Scientist: This site on a TIGR02444 family protein from Pseudoalteromonas mixes leucines and aromatic rings with charged side chains. How can a small binder cover the greasy parts without stranding a charge?

The target is MPNSINSATFWQFSLKFYSDSKVAETLLHWQNHHHKNVNVCLLLLYLNQQHFELSSSHLTELINTLGPFNLTFTQPLRTLRIQLKQHSDLPHYQAMRTQLLATELQFEQQEQQLLIDKLIEFKLGSTSTPDNLSLYINKDLQCAKTDLNQTLLQLKQSAE

The starting minibinder is SKELVEGFIRFLRKLAKAKNEEEGLIVIFLEINDSGEDLMEALKQAKPLFDGEEAPDSADGKEIQSLFAEIKKNNPPIFETLKKMANQ

Predicted structure:
């Protein structure tokens, strides 16, 4: 696996990419309404930028390695945070929100580590224009993919 | 609304404490995940401040203007990120 593919560079990519409001809106919409994991989407886009191609069986392995942690820890924590927002006038709300968001951040980084640990077991094909996101995203979601690809190009150009 | 402005000030206070671009991006990431629609609305309303216009003559407006200046001075990449978000 190339030195450029690791948890640190994946995290840095994710933070920069997610700071684009169209990206964030799309990925959150997919997460909240279409059961798509944002970290899986980010990984697939990261691999597009790195010119690596996954197979359908690779994607299945990635989802399987991630699923137990996501279902047991990340989703319940996120649900709790959303429920707590309905009580935002509680005296301790801001302190509790801060701790929940900090914990959620750690869970997101743990999910990325699980994905990278599985990914390094693969023998990946290389191609100039991979489209890994199409393995995960249904036809009815693909119209937003063009915007994500344009943001990837802009991010790559800003890096040099 | 008052809740929107108060939430935005709390966000800006956290962001002003970020010592580098990565810390600032983490603050933005978390705010998007928790209150992204409110964040985008607040940034759109604050768009004139990125263009150098003065904030409203109120305690909240003065605090927002002060926090913008602090972020721009101490963390220019994050200020540019906020500006890009406001223009989308």

Colleague: Each mutation poses that problem locally. All structures here are computed, and every change in binding is a prediction rather than a measurement.

Scientist: Take L25M/L30F. In the binder's second helix, L25 lies against target L15 and K16, and L30 against target L101 and L105.

Colleague: That is expected to reduce affinity greatly. M25 keeps the same partners and F30 adds target A102, but binder F29 loses target E108. The ring may crowd its neighbors, though either mutation could be responsible.

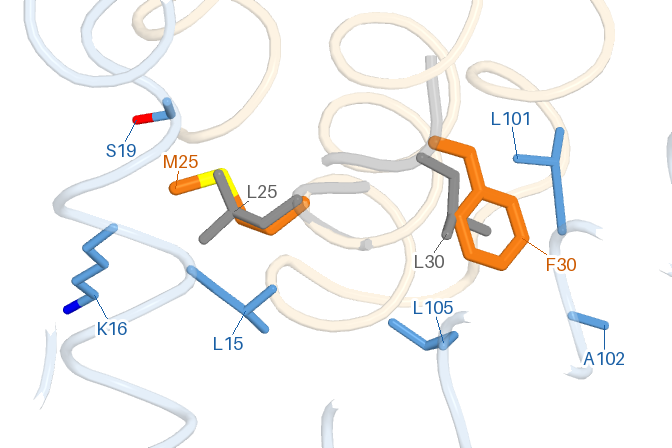
L25M/L30F near target L15, K16, L101 and L105, with old side chains gray, new ones orange and target residues blue. The close-ups each come from a single predicted structure, whose polar contacts are dashed; the discussion ignores those that don't recur across predictions.

Scientist: What about D34H? That aspartate ends the second helix, forming salt bridges with target R81 and R97 and a backbone hydrogen bond with K85.

Colleague: A large drop in affinity is expected. Histidine keeps the backbone bond and hydrogen-bonds to R97, but both salt bridges vanish. A mostly neutral ring is probably a poor replacement for a carboxylate between arginines.

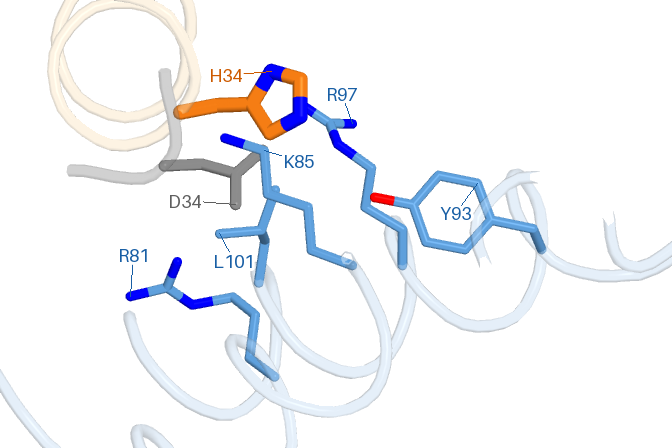
D34H beside target R81, K85 and R97.

Scientist: And R10K/E21V/N33I? First-helix R10 rests on target Q94. In the second helix, E21 pairs with target K16 and N33 hydrogen-bonds to target Y18.

Colleague: Together they are expected to reduce affinity. K10 only grazes Q94, V21 has no lasting partner, and I33 trades Y18 for target R81 and L101. The lost polar bonds are plausible causes, but cannot be separated.

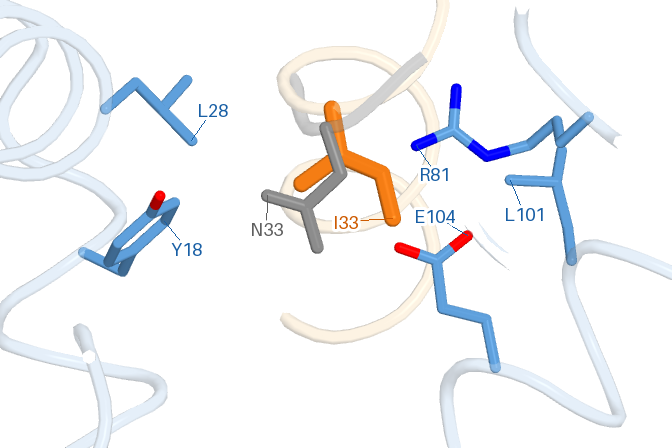
N33I among target Y18, R81 and L101.

Scientist: Does S35Q matter? This loop serine only brushes target K85 and R97.

Colleague: Predicted affinity is about the same, so the parent sequence stays. Glutamine also just skims those residues, and its extra length apparently gains nothing.

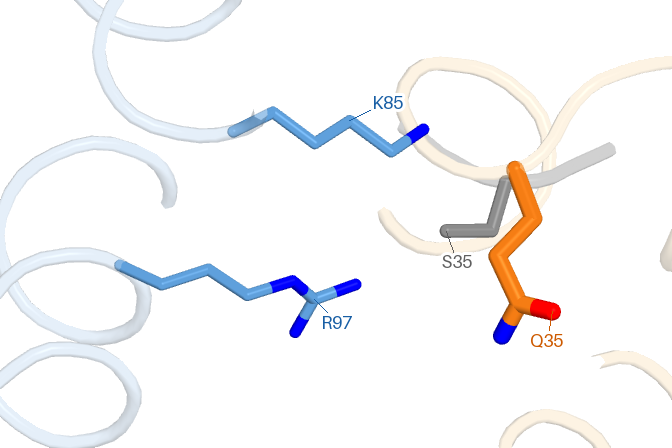
S35Q near target K85 and R97.

Scientist: Consider F29M/M85Q. F29, midway along the second helix, contacts target L15, Y18, L105 and E108. Fifth-helix M85 hardly reaches target S19 and S21.

Colleague: The pair is expected to enhance affinity and enters the parent sequence. M29 settles against target W11, L15 and Y18, while Q85 hydrogen-bonds to the S19 and S21 backbone and the S21 side chain. Flexible methionine may fit the aromatic surroundings better, and an amide may suit the polar edge.

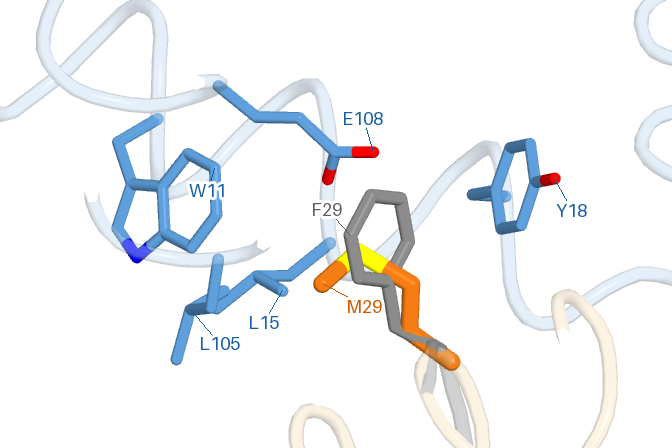
F29M among target W11, L15, Y18, L105 and E108.

Scientist: Then what does Q85L do to that glutamine, with its bonds to target S19 and S21?

Colleague: Expected affinity hardly moves, and glutamine stays. Leucine simply leans on S21, while binder Q88 gains a bond to the S21 backbone. The glutamine's bonds seem dispensable, which hints that M29 mattered more in the earlier pair.

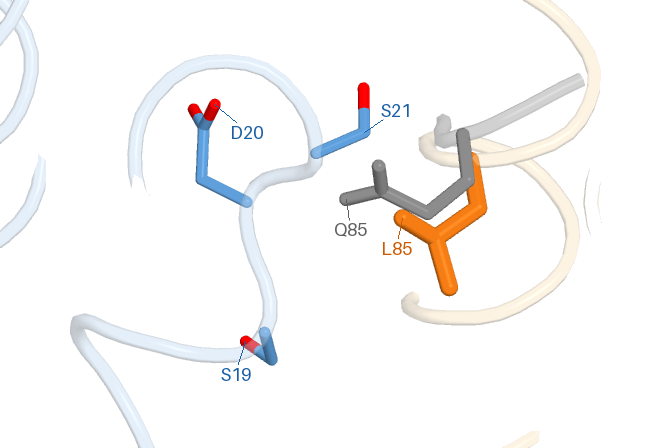
Q85L beside target S19, D20 and S21.

Scientist: How about I32H? This second-helix isoleucine sits against target Y18 and A24.

Colleague: Enhanced affinity is expected, and H32 joins the parent sequence. It contacts target S21 and A24, and binder Q88 bonds to the S21 backbone as Q85 lets go of it. A polar ring may suit this border better, though the contacts do not clearly explain the gain.

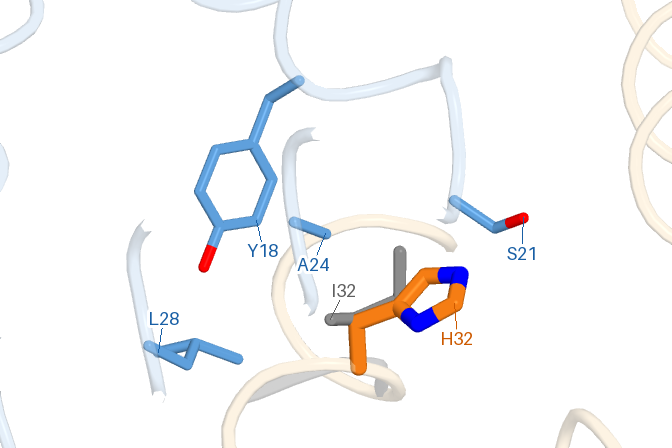
I32H near target Y18, S21 and A24.

Scientist: What of L25D/I26V? L25 covers target L15 and K16, and its neighbor I26 spans target L15 and L105.

Colleague: This design is expected to reduce affinity. D25 forms a salt bridge with K16, and V26 keeps both leucines. The bridge may not repay the cost of putting a charge against L15, and the smaller valine may fill the space less well.

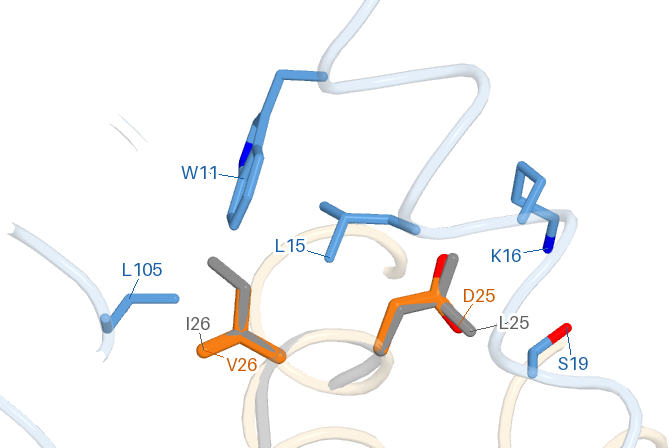
L25D/I26V beside target L15, K16 and L105.

Scientist: Now R10D/I26L/Q88E. R10 hydrogen-bonds to target Q94, I26 touches target L15 and L105, and the terminal Q88 bonds to target D20 and S21.

Colleague: Affinity is expected to fall sharply. D10 scarcely meets Q94, L26 loses L15, and E88 keeps S21 but brings its negative charge close to D20. Binder E21 also loses its bridge to target K16. Repulsion and poorer packing could both contribute.

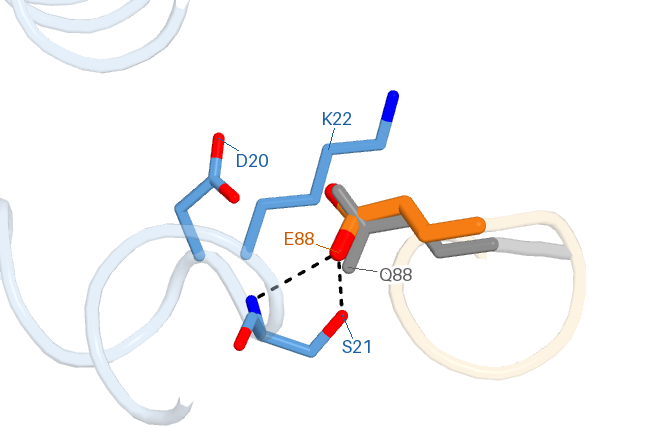
Q88E beside target D20, S21 and K22.

Scientist: And L30Q/S35N/G36F? In the current parent sequence, L30 only grazes target L101 and L105, S35 hydrogen-bonds to target R97, and third-helix G36 has no stable contact.

Colleague: These are expected to enhance affinity, and all are carried forward. Q30 bonds to the L101 backbone, N35 bonds to target K85, and F36 spreads over target S21, A24, E25 and L28. Binder H32 also gains a bond to the backbone of target Y18. Covering more surface probably helps, but no single mutation can take the credit.

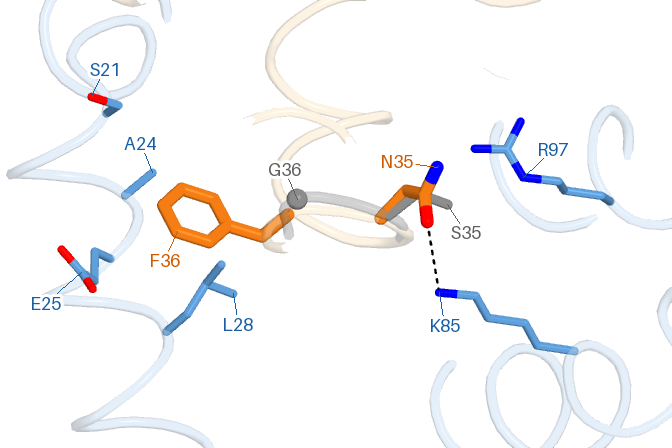
G36F and S35N near target S21, A24, E25, L28, K85 and R97.

Scientist: Suppose we take L25D/N33V. L25 still lies on target L15 and K16, and N33 bonds to target Y18.

Colleague: A large reduction in affinity is expected. D25 again bridges to K16, valine touches Y18 but cannot hydrogen-bond to its hydroxyl, and binder M29 loses target W11. The likely costs are a charge on a greasy surface and a missing polar partner for the tyrosine.

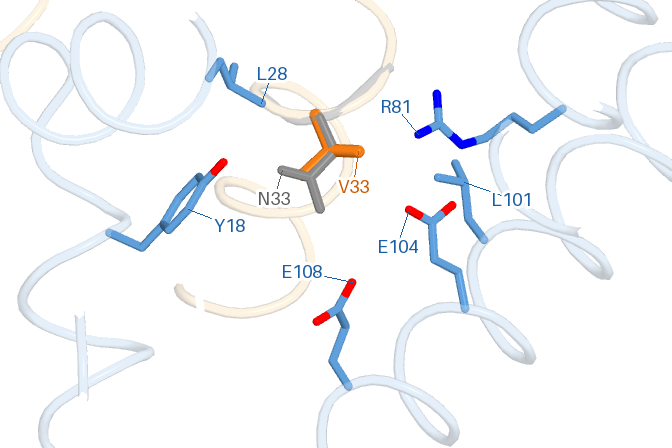
N33V near target Y18, R81 and L101.

Scientist: What happens with R10N/I26S/D34Q? R10 meets target Q94, I26 meets target L15 and L105, and D34 bridges target R81 and R97.

Colleague: The combination is expected to reduce affinity. N10 loses Q94, and S26 is barely within reach of the leucines. Q34 hydrogen-bonds to R81 but forms no salt bridge. That fits a need for charge at 34, although lost hydrophobic contact at 26 may count too.

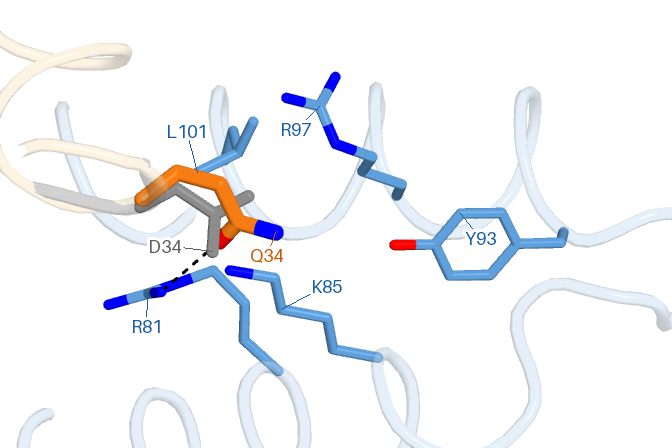
D34Q among target R81, K85, R97 and L101.

Scientist: And R10V alone, replacing the arginine that rests on target Q94?

Colleague: No appreciable change in affinity is expected, so R10 remains. Valine touches Q94 as well, suggesting that arginine's charge and length add little here.

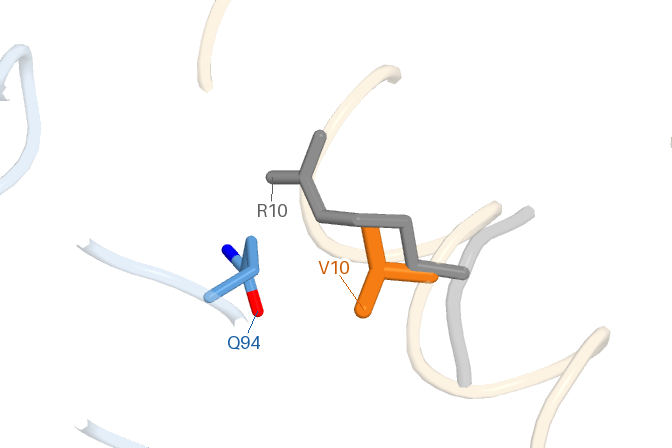
R10V beside target Q94.

Scientist: Take N33D/F36M. N33 bonds to target Y18, and F36 covers target S21, A24, E25 and L28.

Colleague: Predicted affinity stays roughly level, and neither is kept. D33 preserves the Y18 bond despite lying near the like charges of target E104 and E108, while M36 retains A24 and E25. Since isoleucine and valine at 33 both came with predicted losses, that bond may be what counts.

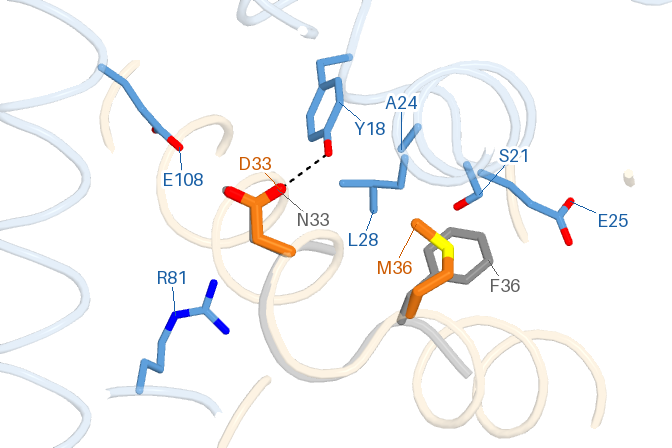
N33D/F36M near target Y18, A24, E25 and E108.

Scientist: How does Q30F/E31D/D34Y fare? Q30 bonds to the backbone of target L101, E31 pairs with target R97, and D34 with target R81 and R97.

Colleague: It is expected to reduce affinity greatly. F30 contacts target L101 and L105, the shorter D31 loses R97, and Y34 lies against R81 and bonds to target E104. The new contacts probably cannot make up for leaving the arginines without their acidic partners.

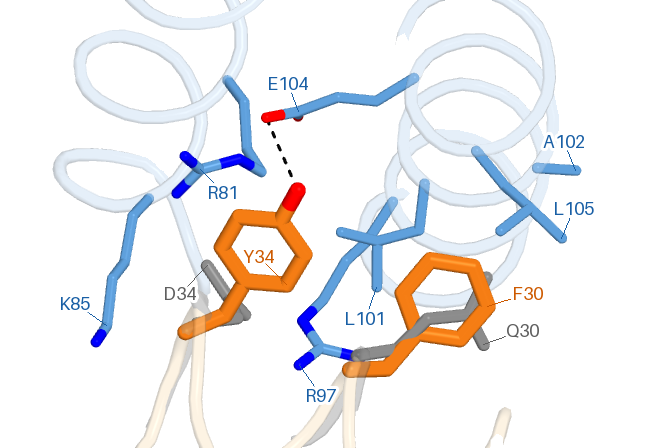
D34Y and Q30F near target R81, R97, L101, E104 and L105.

Scientist: And K14Q/F36H? First-helix K14 sits near the like charge of target R97, and F36 lies over target S21, A24, E25 and L28.

Colleague: Expected affinity is essentially unchanged, so the parent sequence stands. Q14 removes the like charge without finding a partner, and H36 keeps A24, E25 and L28. Position 36 seems to accept several sizable side chains, though opposing effects could cancel.

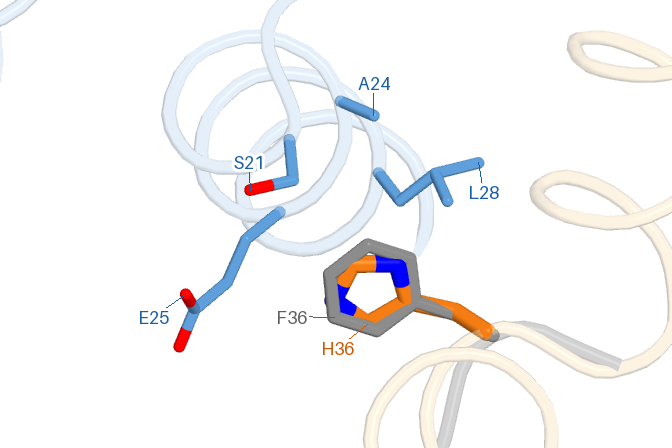
F36H near target S21, A24, E25 and L28.

Scientist: Which design is best overall?

Colleague: The one carrying F29M/L30Q/I32H/S35N/G36F/M85Q. It is expected to enhance affinity greatly over the start, and its modelled interface is confident.

Its sequence is SKELVEGFIRFLRKLAKAKNEEEGLIVIMQEHNDNFEDLMEALKQAKPLFDGEEAPDSADGKEIQSLFAEIKKNNPPIFETLKKQANQ

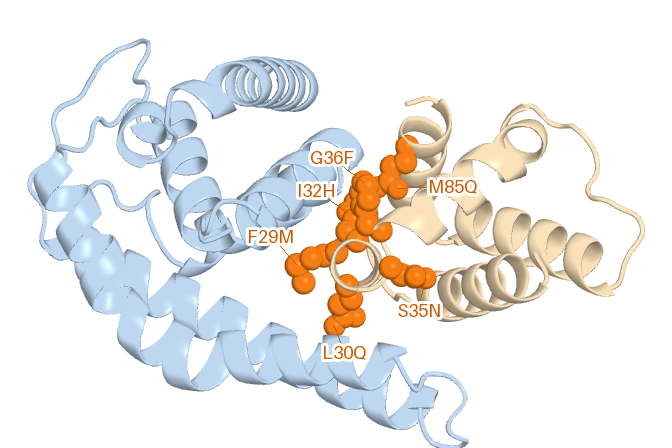
The final complex, with the target pale blue, the binder pale orange and side chains that differ from the start as orange spheres.

Scientist: So what does this target want from a binder?

Colleague: The predictions favor a second helix that matches each patch it crosses. Hydrophobic L25, I26 and M29 cover the area around target L15. Acidic D34 faces target R81 and R97, supported by E31. Position 33 favors a hydrogen-bonding partner for target Y18, and histidine beats isoleucine at 32. Q30 and N35 add polar bonds, while a sizable side chain at 36 covers target A24 and E25. Positions 10 and 85 look tolerant.

The clearest thing to avoid is losing the negative charge at 34. With less certainty, because they come only in combinations, the predictions also disfavor aspartate at 25, replacing I26, phenylalanine at 30, branched hydrophobic residues at 33, and an acid at 88 beside target D20.